Swaps in a minibinder against FES1

The target is the Hsp70 nucleotide exchange factor FES1 from leotiomyceta.

Target sequence: MDANMNNLLKWGIQNSSGTANSTTDNNASSGAAAPARGLDPQALAALLGGPSDADLMKEAMAALHSDEVDLDNKLTAFDNFEQLIETIDNANNMENLGLWTPLLELLKHDEKEMRKMAAWCVGTAVQNNEKAQDKLLVFNAIPTLVGMSTTDPDEAVRRKAVYALSSAVRNYQPSMDEFVKHLPEGEGYPRGEKVDAGDMDTIDGIMNKLRARQVESA

Starting binder: SEAARRARKARRAEHYRARLERLREEYGLPPDDDEPFGSDSLYSDEDDDAFPELLLELQRRYGVR

Predicted complex (target, then binder):
Amino acid sequence: MDANMNNLLKWGIQNSSGTANSTTDNNASSGAAAPARGLDPQALAALLGGPSDADLMKEAMAALHSDEVDLDNKLTAFDNFEQLIETIDNANNMENLGLWTPLLELLKHDEKEMRKMAAWCVGTAVQNNEKAQDKLLVFNAIPTLVGMSTTDPDEAVRRKAVYALSSAVRNYQPSMDEFVKHLPEGEGYPRGEKVDAGDMDTIDGIMNKLRARQVESA
Amino acid sequence: SEAARRARKARRAEHYRARLERLREEYGLPPDDDEPFGSDSLYSDEDDDAFPELLLELQRRYGVR
């Protein structure tokens, strides 16, 4: 268990292709045609039984929720998870892997660095990605992210919540509509108003106002 | 620990610099020596907010992920 966590944490920032290179001597039975000789490293690693990106994403999330993994190693696993979901296919596979709920639970973690990384991962997963934006909305995460952006005691957490919200709403009207419903009353926010998700200048103004907001320090 | 935090920030900064260089090459973005968020800002104790803000600008301009 700790050895598997250490392997994940030491696997590095590089993706899964680097971890499987040592076992390239064997041919895979299902790939007997010319592809076996010319396979790219990732396809060859899968044929030789190395961990897939899906396996690494699940292992990282398990580390994030483990009471046996200290904070420093959890944050390394979070960096690894964030890098995996930069790929659109991996971000979209989060639903199939059941990873949305455990990620969104970390938005409420006691440790500020865990909340920050959870918001960061949400923003990465949904950036320019309508399928992931659909899922974030279905999981009802917009009110949580707005609450974090306005009231979290840690400034870095608030800023990453703004990043996540910005990624969730630009060019995606359903979440833009939900977002404006939850903006603070007063302070010049367009709470409850219709804001076009394509109106980048208006959205920039809202996000900059959220970034400039003063909150009692923790 | 503080050493662990600095090591994570250094690895993250290297990763995002490499990612930005790949995106710059693909989309013809300005060289990073003109970038307002130099590598020193990525290693500050304040946090590494610079990369998410740069990604948002690229998203607006080029539809970049």

Nothing here was measured: all structures and effects on binding are computed predictions.

1. Does S1R/Y16N/D47N weaken binding relative to the baseline, the best design so far (here the starting binder)? Prediction: No, binding looks about the same. Binder Y16 hydrogen-bonds to target E82 and W120, which the shorter asparagine no longer reaches. Binder position 1 loses its backbone hydrogen bond to target D72, and position 47 stays unengaged. New salt bridges, binder R12 to target E82 and binder D48 to target K116, may compensate. The baseline stays.

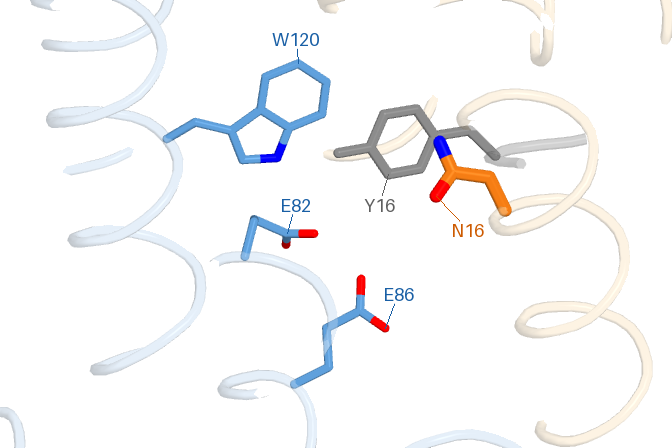
Y16N near target E82, E86 and W120, with the old side chain gray, the new one orange and target residues blue. The close-ups each come from a single predicted structure, whose polar contacts are dashed; a bond that most other predictions lack is treated as absent in the text.

2. Does the Y16H/R17K/L56T variant enhance binding to the target? Prediction: Yes, it enhances binding. In helix 1, binder H16 keeps a ring against target W120, while K17 makes no lasting contact. In helix 2, binder position 56 moves from target Y163 and S166 to R170, which may suit a small polar threonine. Binder D48 and R60 gain salt bridges to target K116 and D201, respectively. No swap can be credited alone; all three enter the baseline.

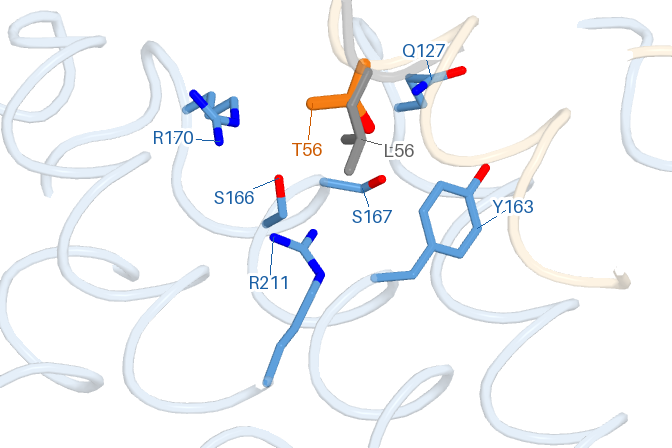
L56T near target Y163, S166 and R170.

3. Tell me if Y27L/D48N/R60Y compromises binding. Prediction: Yes, binding is compromised. Neutral binder N48 gives up the salt bridge to target K116, and the pose shifts. Binder Y60 trades bridges to target D201 and D204 for contacts with Q127, N128 and R170. Binder position 27 stays out of contact. The lost charge pairs may outweigh the new packing, and the variant is dropped.

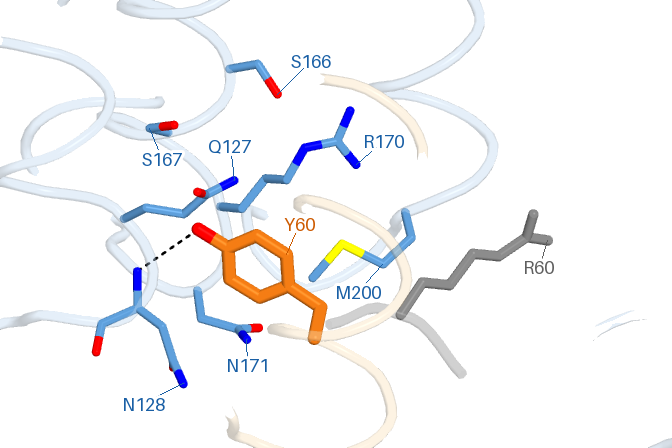
R60Y near target Q127, N128, R170 and M200, with the old binder overlaid on the new pose.

4. Does binding survive R8N/D49Q/E53N intact? Prediction: No, it weakens sharply. In the baseline, binder R8 pairs with target D72, binder D49 with target R159 and K160, and binder E53 with target R159. Neutral amides cannot form these salt bridges, so both helices probably lose anchors. The variant has no reliable placement on the target and is discarded.

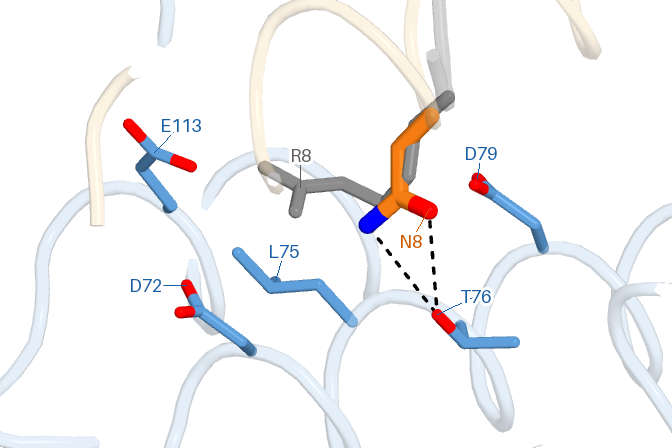
R8N near target D72, L75 and T76.

5. After R19Q/P52L/R60Y, does the binder attach better than before? Prediction: Yes, it attaches better, in a different pose. Binder Q19 loses the salt bridge to target E86. Binder L52 adds target K160 to proline's contacts with W120 and Y163, and leucine generally suits a helix better. Binder Y60 lies against target Q127, R170 and M200 and hydrogen-bonds to the N128 backbone. R60Y also appeared in variant 3, so the accompanying swaps seem to matter. This becomes the baseline.

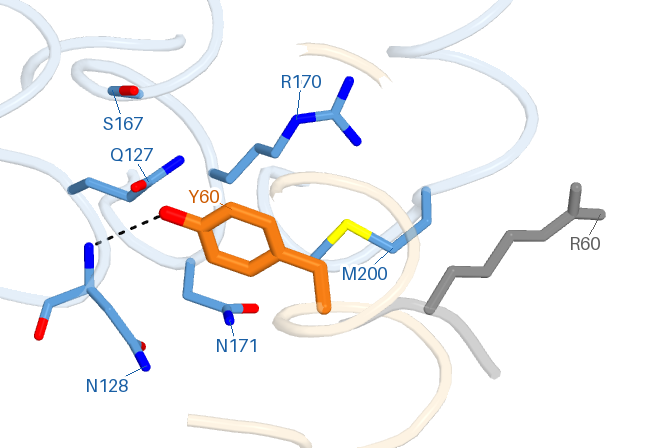
R60Y beside target Q127, N128, R170 and M200, with the old binder superimposed on the new pose.

6. Does L42E/D48Q/Q59R weaken binding? Prediction: No, it strengthens it. Binder loop position 42 remains unengaged, binder Q48 rests on target W120 as aspartate did, and binder R59 keeps the hydrogen bond to target Q127. Unlike in variant 3, position 48 has no salt bridge to lose. An unfavorable approach of binder E57 to target D204 disappears, but the contacts do not clearly explain the gain. All three swaps are carried forward.

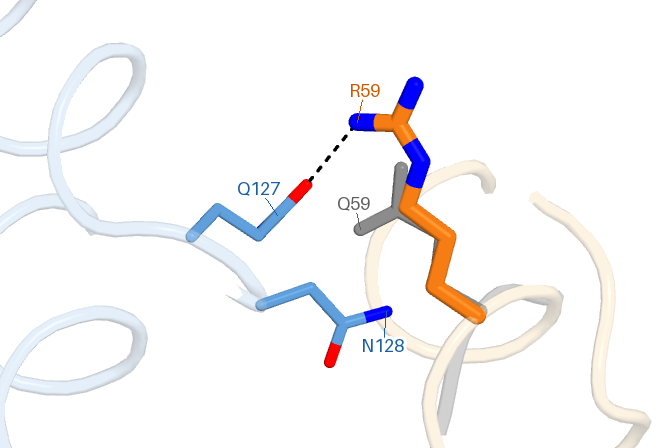
Q59R near target Q127 and N128.

7. Does the R8V/E42Q/V64M variant enhance binding? Prediction: No, it reduces binding. Binder V8 touches target T76 and D79 but cannot replace arginine's salt bridge to D72. Binder positions 42 and 64 contribute little before or after. The pose shifts, and although binder R5 picks up target D72, binder R12 loses target E82 and E86, a plausible cost. The baseline is unchanged.

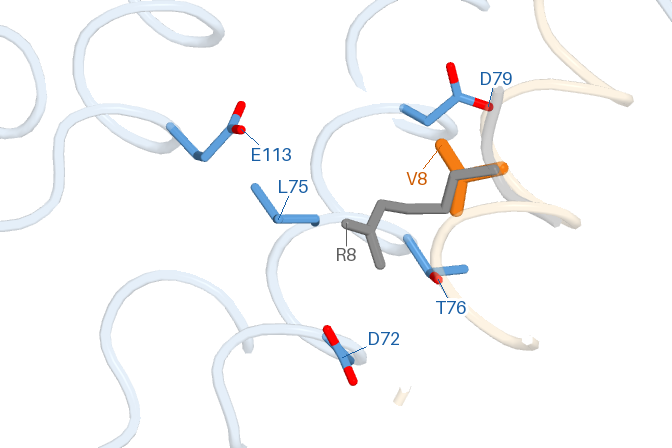
R8V near target D72, T76 and D79.

8. Tell me if R12M/F37Y/Y43W compromises binding. Prediction: Yes, severely. Binder R12 bridges three target acids, D79, E82 and E86. Methionine keeps the packing on target W120 but has no charge to offer this patch, which probably matters most. In the binder's loop, W43 reaches target W120 in a shifted pose, while Y37 has no lasting partner. None of the swaps is kept.

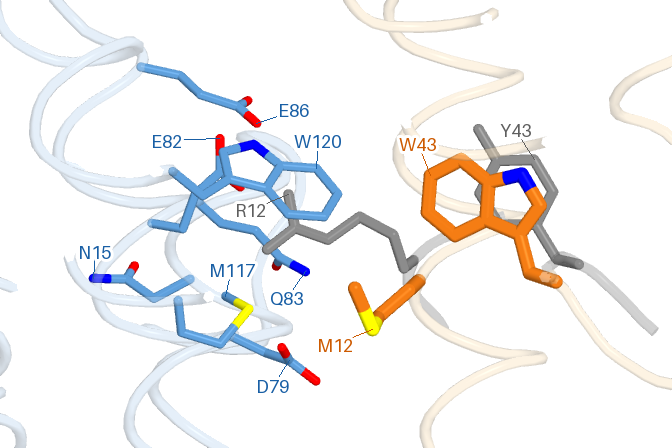
R12M and Y43W near target D79, E82, E86 and W120.

9. Does binding survive R8W/E21D/D32E intact? Prediction: No, it weakens. Binder W8 hydrogen-bonds to target D79 but abandons D72, L75 and T76, suggesting that bulk does not replace arginine here. Binder position 32 leaves target K10, position 21 loses a faint contact with target I13, and the pose moves. The baseline holds.

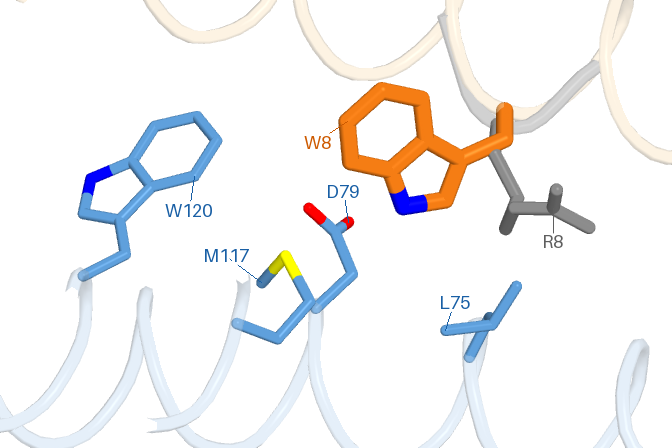
R8W near target L75 and D79, with the old binder overlaid on the new pose.

10. Does the binder attach better after H16F/L20H/L29E? Prediction: No, it attaches far less well. Binder F16 still rests on target W120. However, binder position 20 leaves target G12, and loop position 29 leaves target M1, N6 and L9. Replacing two leucines with polar side chains probably loosens the hold on the target's N-terminal helix, where binder A50 and L54 also lose contacts. The variant is set aside.

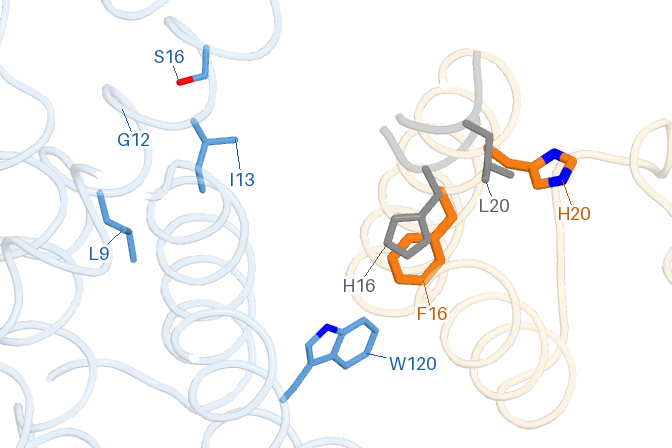
H16F and L20H near target L9, G12 and W120.

11. Does R8N/D45L/E46M weaken binding? Prediction: Yes, greatly. Binder N8 hydrogen-bonds to target T76 but loses D72. Binder L45 forfeits the salt bridge to target K116, and binder position 46 loses a glancing contact with target R159. Hydrophobic side chains seem ill suited to this basic patch, though the changed pose and the loss of R8 may share responsibility. The baseline stays.

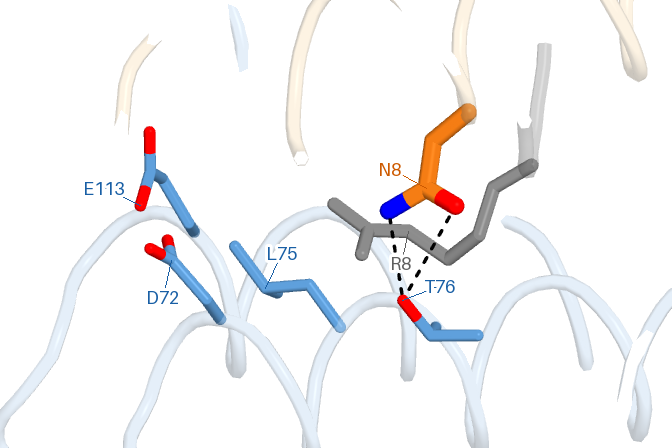
R8N beside target D72, L75 and T76.

12. Does the S39P/Y60R/R61Y variant enhance binding? Prediction: No, it reduces binding substantially. In the baseline, binder R61 pairs with target D201 and D204; tyrosine there makes no lasting contact. Binder R60 loses the hydrogen bond to target N128 and sits near the like-charged R170. Binder loop position 39 remains unengaged. The ring and the charge appear not to be interchangeable, and the variant is dropped.

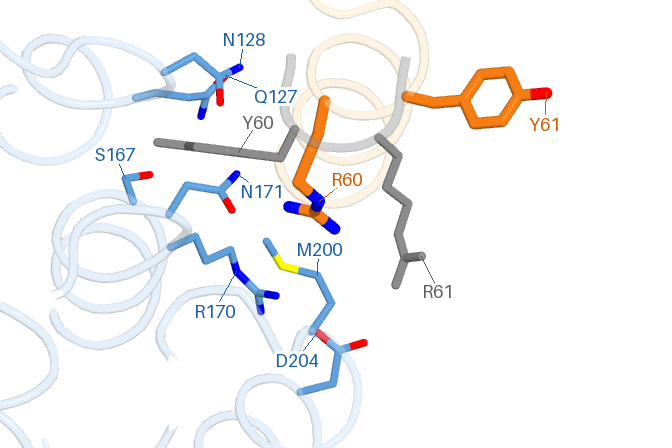
Y60R and R61Y near target N128, R170, M200 and D204.

13. Tell me if Y43L/L52P/R61Y compromises binding. Prediction: Yes, heavily. Binder Y61 again forfeits the bridges to target D201 and D204, a likely cost shared with variant 12. Binder P52 touches the same target residues as leucine, W120, K160 and Y163, so any harm from it may lie in helix geometry. Binder position 43 loses only a marginal contact with target N15. The baseline remains.

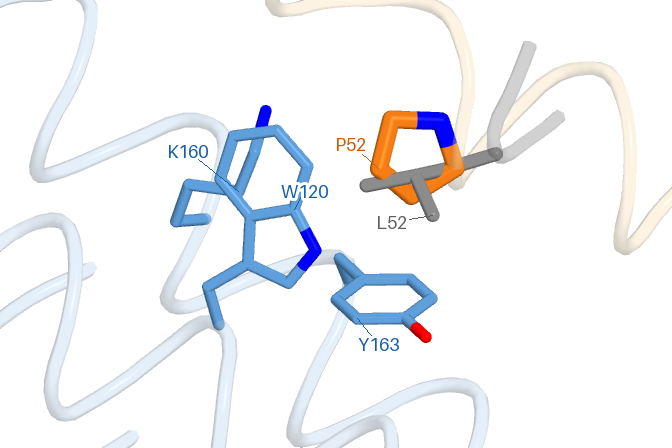
L52P near target W120, K160 and Y163.

14. Does binding survive R8K/E21L/T56K intact? Prediction: No, it weakens greatly. Binder K8 keeps the charge and the packing on target L75 and T76 but misses D72, hinting that arginine's reach matters. Binder K56 gains a bridge to target D204, yet loses the hydrogen bond to Q127 and brings positive charge beside R170. Binder L21 is unengaged. The swaps are discarded.

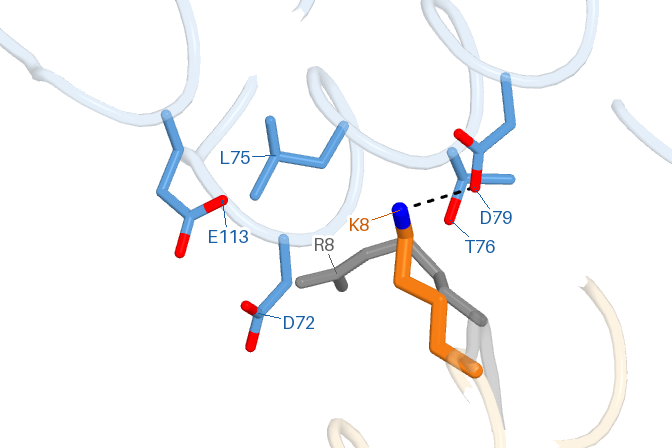
R8K near target D72, L75 and T76.

15. After R12N/Q48M/L55R, does the binder attach better? Prediction: No, it attaches much less well. Binder N12 only grazes target D79 and Q83, losing arginine's salt bridges. Binder M48 stays on target W120. Binder R55, at a formerly marginal position, pairs with target E86 and hydrogen-bonds to Y163, apparently without making up the loss. The baseline stands.

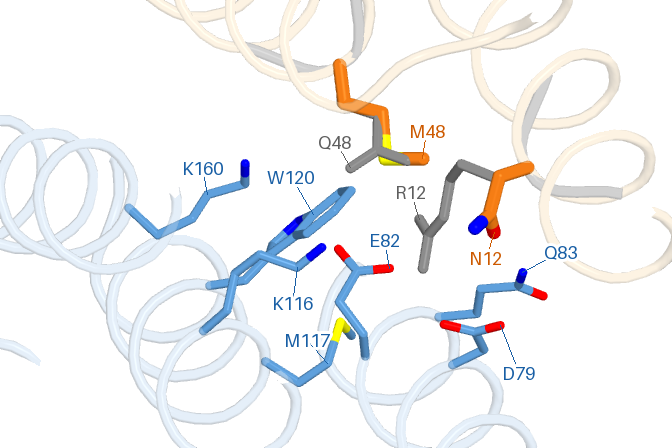
R12N and Q48M near target D79, E82, Q83 and W120.

The best design overall is variant 6, which includes the swaps of variants 2 and 5 and is predicted to bind far better than the starting binder.

Final binder: SEAARRARKARRAEHHKAQLERLREEYGLPPDDDEPFGSDSEYSDEDQDAFLELLTELRYRYGVR

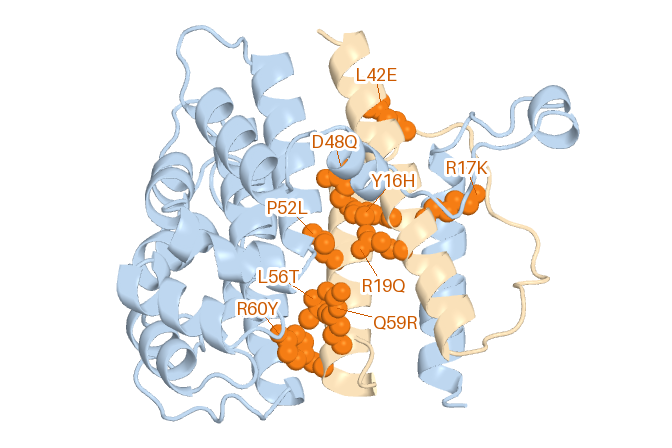
The final complex, with the target pale blue, the binder pale orange and side chains that differ from the start as orange spheres.

Because swaps always came in groups, each position's role is inferred. The predictions favor arginines facing the target's acids: binder R8 at D72, R12 at D79, E82 and E86, and R61 at D201 and D204. They favor binder acids opposite the target's bases: D45 at K116, D49 at K160 and E53 at R211.

Between these anchors, the favored design packs binder H16, Q48 and L52 around target W120, and sets binder T56, R59 and Y60 against target Q127, N128 and R170. Binder leucines 20, 29, 54 and 58 hold the target's N-terminal helix.

The predictions argue against neutralizing the anchoring charges, substituting lysine for binder R8, making binder positions 20 and 29 polar, or placing positive charge beside target R170.